The target is an enoyl-CoA hydratase/isomerase family protein from Bacteroidota.

Target sequence: MTTYQDILFSQEAGVAKVTLNRPSVLNALSPNLIAELADVARKVSLDESIKLFVVTGAGRAWSAGVDLKALNESIEGGHFSNFEVMEMGAAFILTLQAMPQVTIAQVNGHCYTGATELMLAFDLVYAADEAQIGDTHTKWGIAPKWGMTQRLQQKIGLMKAMELSFTAQPVSGKEAERIGLVNKSVPLSDLETTVNQVVEKIKGNSAQTIAAMKNMYYFGAEHGLHRGLEYEWQADFKITDREEFLRNFEKNK

Starting minibinder: MIEEIVREYRRQRAELFRRNFRSTIPLLRELKELRDSGNPHTEEGQEKYEELKRELIRVLKEFSRAFEEVDREFERLLREARRR

Predicted structure:
Amino acid sequence: MTTYQDILFSQEAGVAKVTLNRPSVLNALSPNLIAELADVARKVSLDESIKLFVVTGAGRAWSAGVDLKALNESIEGGHFSNFEVMEMGAAFILTLQAMPQVTIAQVNGHCYTGATELMLAFDLVYAADEAQIGDTHTKWGIAPKWGMTQRLQQKIGLMKAMELSFTAQPVSGKEAERIGLVNKSVPLSDLETTVNQVVEKIKGNSAQTIAAMKNMYYFGAEHGLHRGLEYEWQADFKITDREEFLRNFEKNK
Amino acid sequence: MIEEIVREYRRQRAELFRRNFRSTIPLLRELKELRDSGNPHTEEGQEKYEELKRELIRVLKEFSRAFEEVDREFERLLREARRR
Repeated sequence: MTTYQDILFSQEAGVAKVTLNRPSVLNALSPNLIAELADVARKVSLDESIKLFVVTGAGRAWSAGVDLKALNESIEGGHFSNFEVMEMGAAFILTLQAMPQVTIAQVNGHCYTGATELMLAFDLVYAADEAQIGDTHTKWGIAPKWGMTQRLQQKIGLMKAMELSFTAQPVSGKEAERIGLVNKSVPLSDLETTVNQVVEKIKGNSAQTIAAMKNMYYFGAEHGLHRGLEYEWQADFKITDREEFLRNFEKNK
Repeated sequence: MIEEIVREYRRQRAELFRRNFRSTIPLLRELKELRDSGNPHTEEGQEKYEELKRELIRVLKEFSRAFEEVDREFERLLREARRR
């Protein structure tokens, strides 16, 4: 098992949990933290015993976005180039969407810019009411590289997306729910319990069927209704856990 | 010196992450492309998809072993430095 320095990883009862663990800097995404996220996501994606992948932050933030100071130090030290760091983040996003597991962002607090881009790639997002979620690319003169201009508008519509990006003003967790940016917002003190309840409901269902449906949802979102229906009709996913659910159904009669 | 040991360890881990990403990113892109524009529903498409997954798993296992070796050597060097 790879020892991680900037994230905490645990796995129990089919749930992989990652905690972003640079709280003194609001979990800013250093090159090492991004590398570790991409590494753990790839490993989770290949572990058939894992049904859910949950990411939260230590302290008062989920993540403040890319750590520009750490990025510059990495470049000067000859560790990672800027392109390599952007590529690792893109690889993490690709892995989230391709993995058979359900991915959940547990947004416990502040979530900005590059971190919002990562959040947008998760299947489900639950936020604290107190969270501040935003896109500050335009404030800093940085063009996005992880899909902000594409996934944000898919979630909340074009005009609302442009307003958030052009003003660089964050929304609260409550407002994020109201505009469709997150699935649900609750007081921070209830957030972990809320996410755990969702996790247990998902665990009670066929993981293989969920993975198949996840694949078909993303295909349809990318290719449109007509092609999506054709894909769904022709799909032949192997779902071998059916007997387990049939036994559970009979037991509950 | 402990500082030099830690600096070298961080450099070695960064290099392993870099090589791992360079080896796996093309495979991840092929998987996405096959899913999005290929024929994952045909026998040929499904066979290609599973082949790419097996290759990705193989590469990740090789890097996991490389990381374990780097971590093991780091712990050994730290133990030696602390005995002084």

Nothing here is measured: all structures and outcomes are computed predictions.

The first candidate, F17L/I57T/D71I, is predicted to bind less tightly than the starting design, which remains the parent. Neither can be placed reliably on the target, so contacts cannot explain the difference.

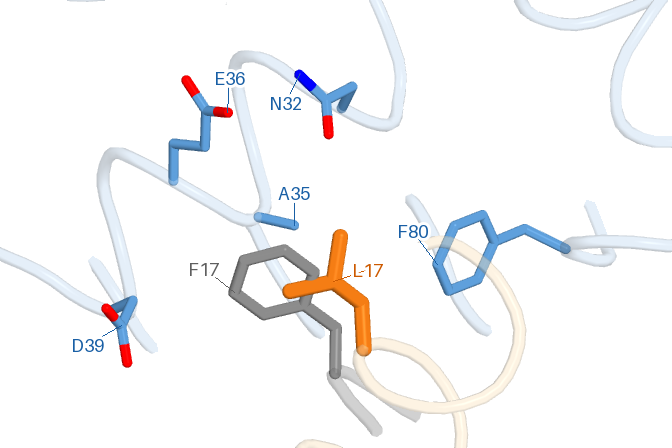
F17L near target A35, D39 and F80, with the old side chain gray, the new one orange and target residues blue. Each close-up shows one of several predicted models, with close polar atoms joined by dashes; the text follows the consensus of the predictions, so the two can differ.

With L28I/V70L, predicted binding is enhanced. The binder now adopts a defined position, with I28 on its first helix against target R42 and L94. L70, on the second helix, makes no lasting contact. That points toward I28, but the mutations are not tested separately. Both enter the parent.

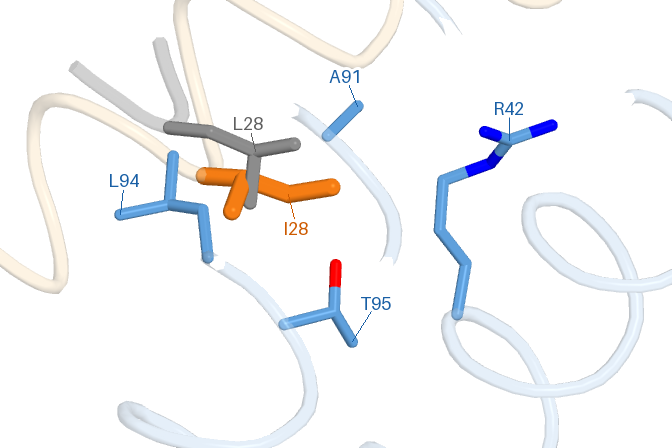
L28I near target R42 and L94.

If the binder undergoes R13H/R22H/E68V, the complex is expected to form far less readily. In the parent, R13 hydrogen-bonds to the target's T3 backbone, touches Q5 and forms a salt bridge with E36. Binder R22 pairs with target E84, and binder E68 bonds to the target's M1 backbone. Removing these charged side chains leaves no reliable placement.

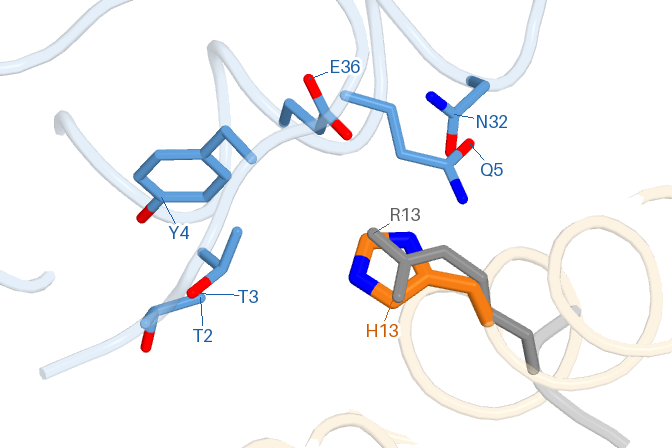
R13H near target T3, Q5 and E36.

R13Q alone is a large predicted impairment. The binding position again becomes uncertain, and this time the mutation is isolated. Glutamine can hydrogen-bond, but it is shorter and neutral, suggesting that arginine's reach and charge matter beside target E36.

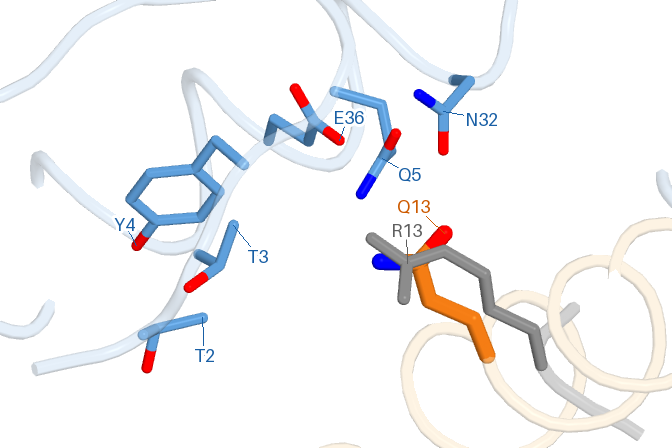
R13Q near target T3, Q5 and E36.

If R13Q/K32Y goes ahead, the parent is predicted to remain much the better binder. Besides losing R13, this candidate gives up the salt bridge from binder K32 to target E222. Tyrosine does not restore a dependable placement.

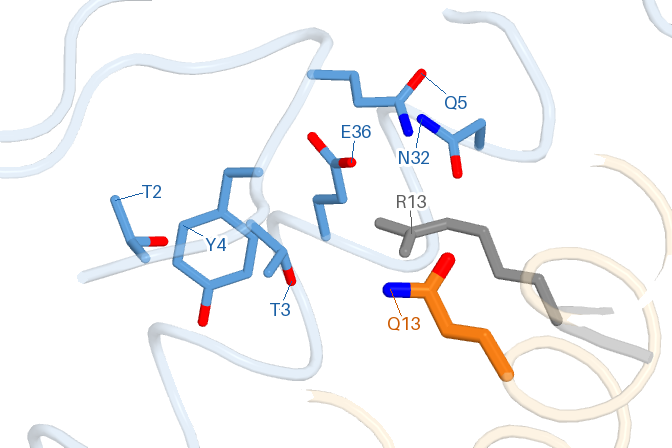
R13Q near target T3, N32 and E36.

The R18K/T24S/K32Y candidate is predicted to bind far more tightly and becomes the parent. Binder K18 keeps the hydrogen bond to the target's H79 backbone and adds contact with F80, though the salt bridge to E84 goes. S24 hydrogen-bonds to target R42, which threonine only grazes. Y32 stays against target L94 without pairing with E222, and the backbone of binder D36 gains a bond to target H223. A better fit along the helix may outweigh the lost salt bridges, but no single mutation can take the credit.

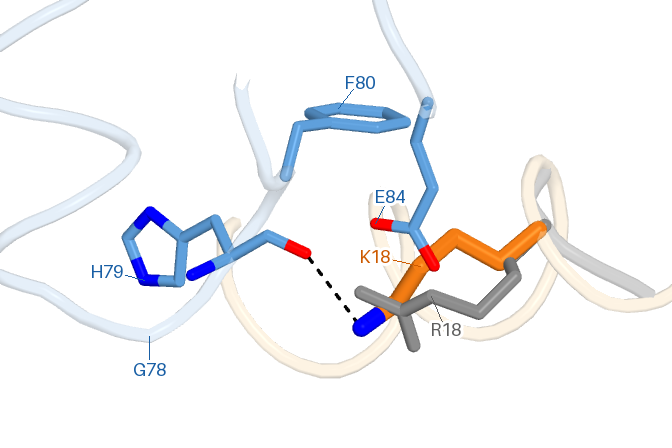
R18K near target H79, F80 and E84.

With R13S/E68W, predicted binding is greatly diminished. Serine loses arginine's links to target T3, Q5 and E36 and only brushes N32, while tryptophan gives up the bond to the target's M1 backbone. Farther away, binder F63 gains contact with target D39, but binder R35 loses its bond to target Q97.

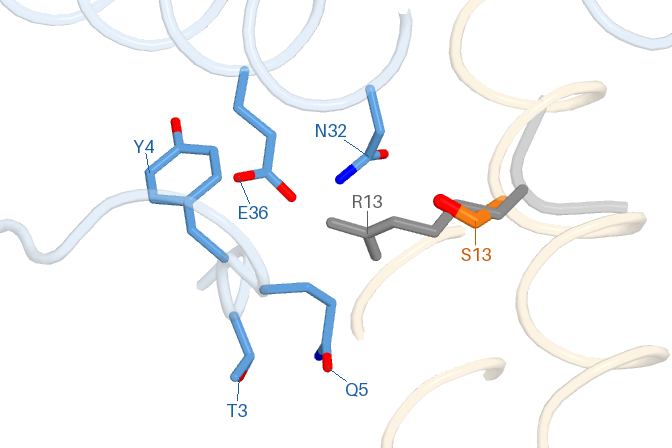
R13S near target Q5, N32 and E36.

After F21K/D36V/H41W, the complex is expected to form much less readily. The parent's F21 rests among target A35, A38, D39 and M88, a largely nonpolar patch where burying lysine is probably costly. Its D36 hydrogen-bonds to target H223, which a valine side chain cannot do, and its loop residue H41 bonds to the target's Q234 backbone. The candidate has no trustworthy placement, and any of these mutations could be responsible.

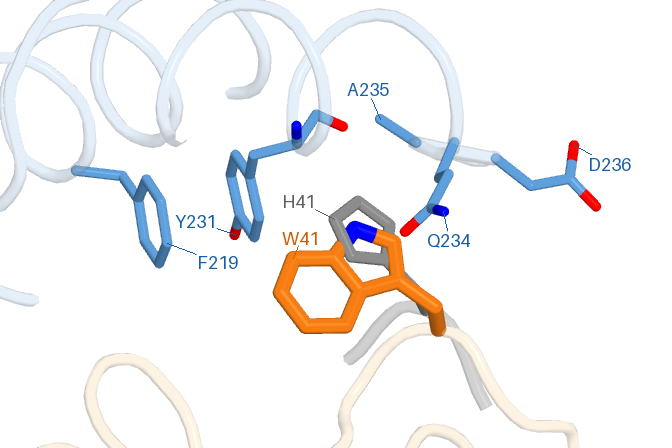
H41W, overlaid on the parent's pose, near target Y231, Q234 and A235.

L60Q is a predicted improvement and is carried forward. On the second helix, leucine lies against target K43 and L46. Glutamine gives up L46, keeps K43 and hydrogen-bonds to target D39 and R42. An amide both donates and accepts hydrogen bonds, which plausibly suits these oppositely charged neighbors.

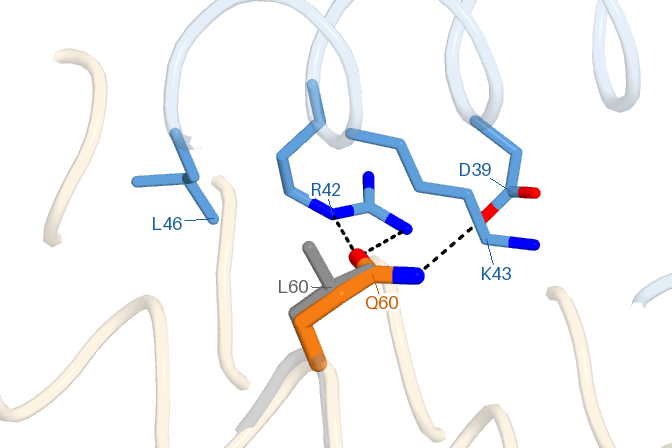
L60Q near target D39, R42, K43 and L46.

If R13Q is made in this background, the parent is again predicted to be the better binder. Glutamine only skims target T3 and Q5, losing the bonds to T3 and N32 and the salt bridge to E36. Binder A14 and I28 also slip from target H79 and L94, respectively. The penalty is smaller than before, perhaps because the rest of the interface now offers more support.

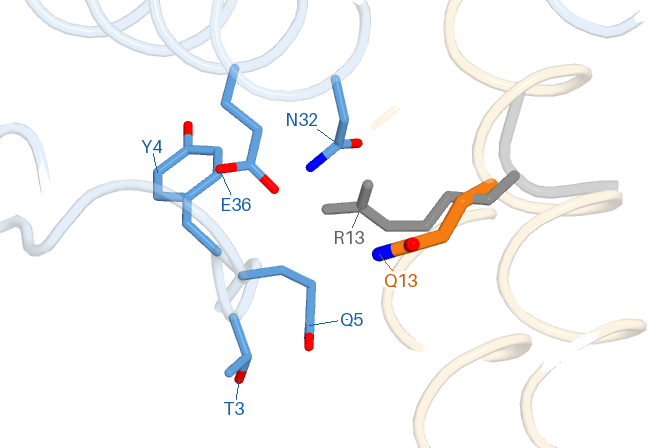
R13Q near target T3, Q5, N32 and E36.

Taken alone, F17P is predicted to bind far less tightly than the parent. Phenylalanine covers target A35, D39 and F80; with proline, the binder cannot be placed with confidence. Proline removes the aromatic surface and lacks the backbone NH that a helix relies on, so it may also distort the first helix.

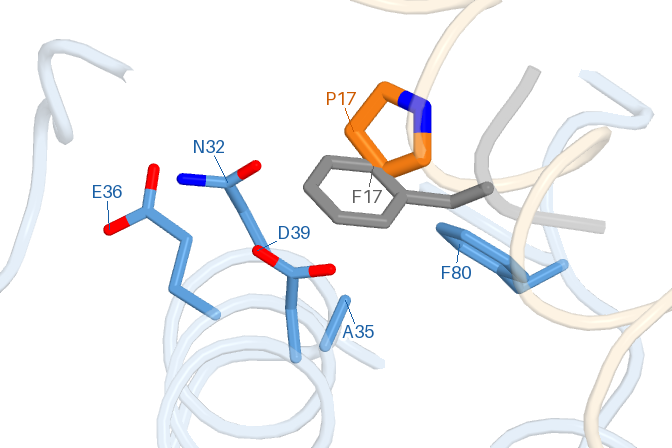
F17P near target A35, D39 and F80.

With F21M/R29K/D71Q, predicted binding is roughly preserved, and the parent stays. Methionine retains target M88 while exchanging A35 and A38 for E84, suggesting that another nonpolar side chain can serve here. Either residue at binder position 29 scarcely reaches target L94. Q71 loses a hydrogen bond to target T3, while binder I28 gains contact with target R42.

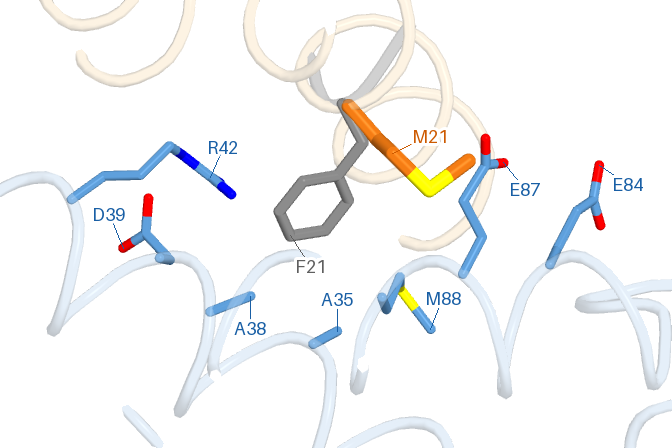
F21M near target A35, A38, E84 and M88.

If the binder undergoes G38P/H41T/S64D, the complex is expected to form more readily, and this becomes the parent. In the loop, T41 leaves target Y231, lies along A235, D236 and F237, and hydrogen-bonds to the D236 backbone. Binder P40 also gains target F237. P38 makes little contact, like glycine, but may stiffen the loop. On the second helix, D64 turns glancing contacts into a hydrogen bond with target T2 and a salt bridge with K43, despite the nearby negative charge of target D39. The gain belongs to the set.

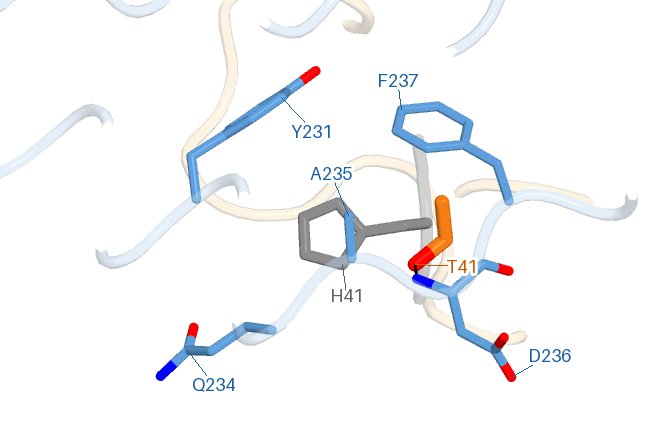
H41T near target Y231, A235, D236 and F237.

F17V/P38F/N39E is a predicted wash and is not kept. The smaller V17 retains target F80 and reaches M1 but loses A35, E36 and D39. F38 spreads over target F219, E230, Y231 and Q234, whereas E39 gives up asparagine's bond to the Q234 backbone. Added loop contact may offset the losses.

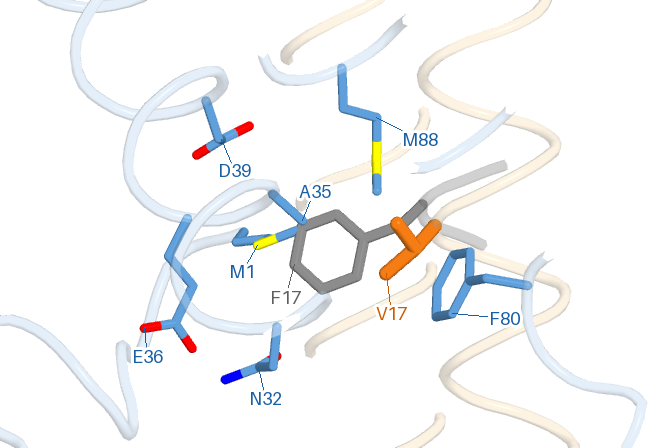
F17V near target M1, A35, D39 and F80.

If R13Y/F21W/Q60H goes ahead, the parent is predicted to stay far ahead. Y13 forfeits the hydrogen bond to target N32 and the salt bridge to E36. W21 trades target A35 for A91, and H60 still bonds to target R42 but no longer to D39. Binder S24 also loses R42. Replacing R13 could be enough to explain the decline, so the other mutations are hard to judge.

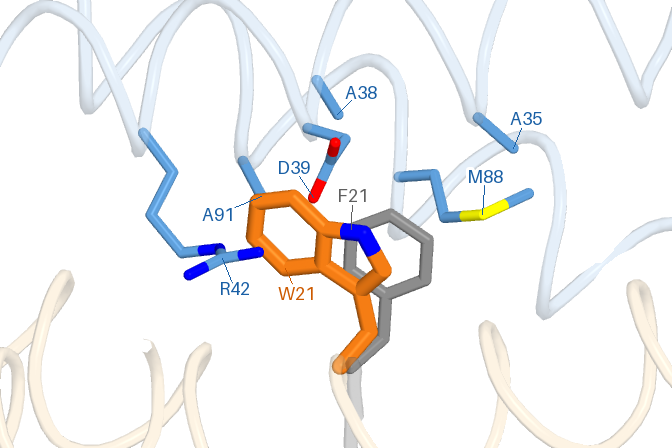
F21W near target A35, A38, M88 and A91.

The R35K/D71Y candidate is predicted to bind less tightly than the parent. Binder R35, late in the first helix, hydrogen-bonds to target N215 and the backbones of Q97 and A98. Lysine replaces this network with a salt bridge to target E222. Y71 rests more fully against target T3, while binder P40 loses target F237. Charge alone probably cannot replace arginine's branched set of donors, although R35K is not isolated.

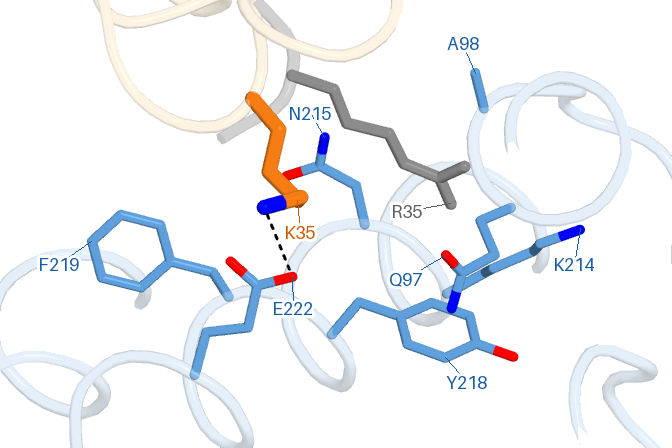
R35K near target Q97, A98, N215 and E222.

The best design overall carries R18K/T24S/L28I/K32Y/G38P/H41T/L60Q/S64D/V70L. It has a confidently modelled interface and is predicted to bind far better than the start.

Final sequence: MIEEIVREYRRQRAELFKRNFRSSIPLIRELYELRDSPNPTTEEGQEKYEELKRELIRVQKEFDRAFEELDREFERLLREARRR

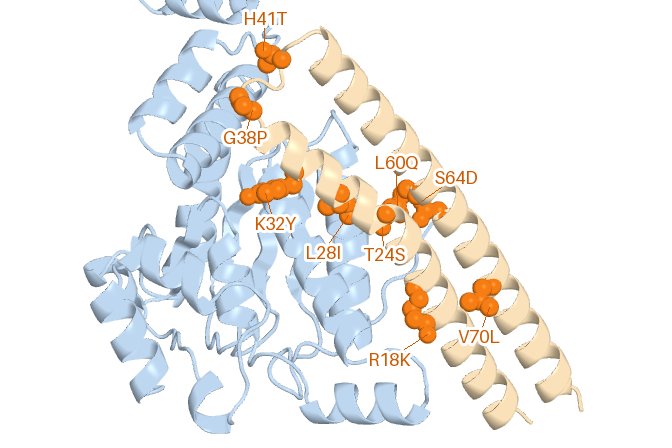
The final complex, with the target pale blue, the binder pale orange and side chains that differ from the start as orange spheres.

The predictions most clearly favor arginine at binder position 13, reaching target N32 and E36, and glutamine at 60, bridging target D39 and R42. They also favor nonpolar side chains at binder positions 17, 21 and 28, facing target F80, M88 and L94. Phenylalanine serves at 17 and 21, though valine and methionine, respectively, are tolerated in combinations.

Grouped mutations lend less direct support to binder K18 near target H79, S24 at target R42, Y32 against target L94, R35 at target Q97 and A98, and D64 beside target K43, along with a loop carrying P38 and T41. The predictions argue against replacing binder R13 or putting proline at 17 and, more tentatively, against lysine at 21 or 35.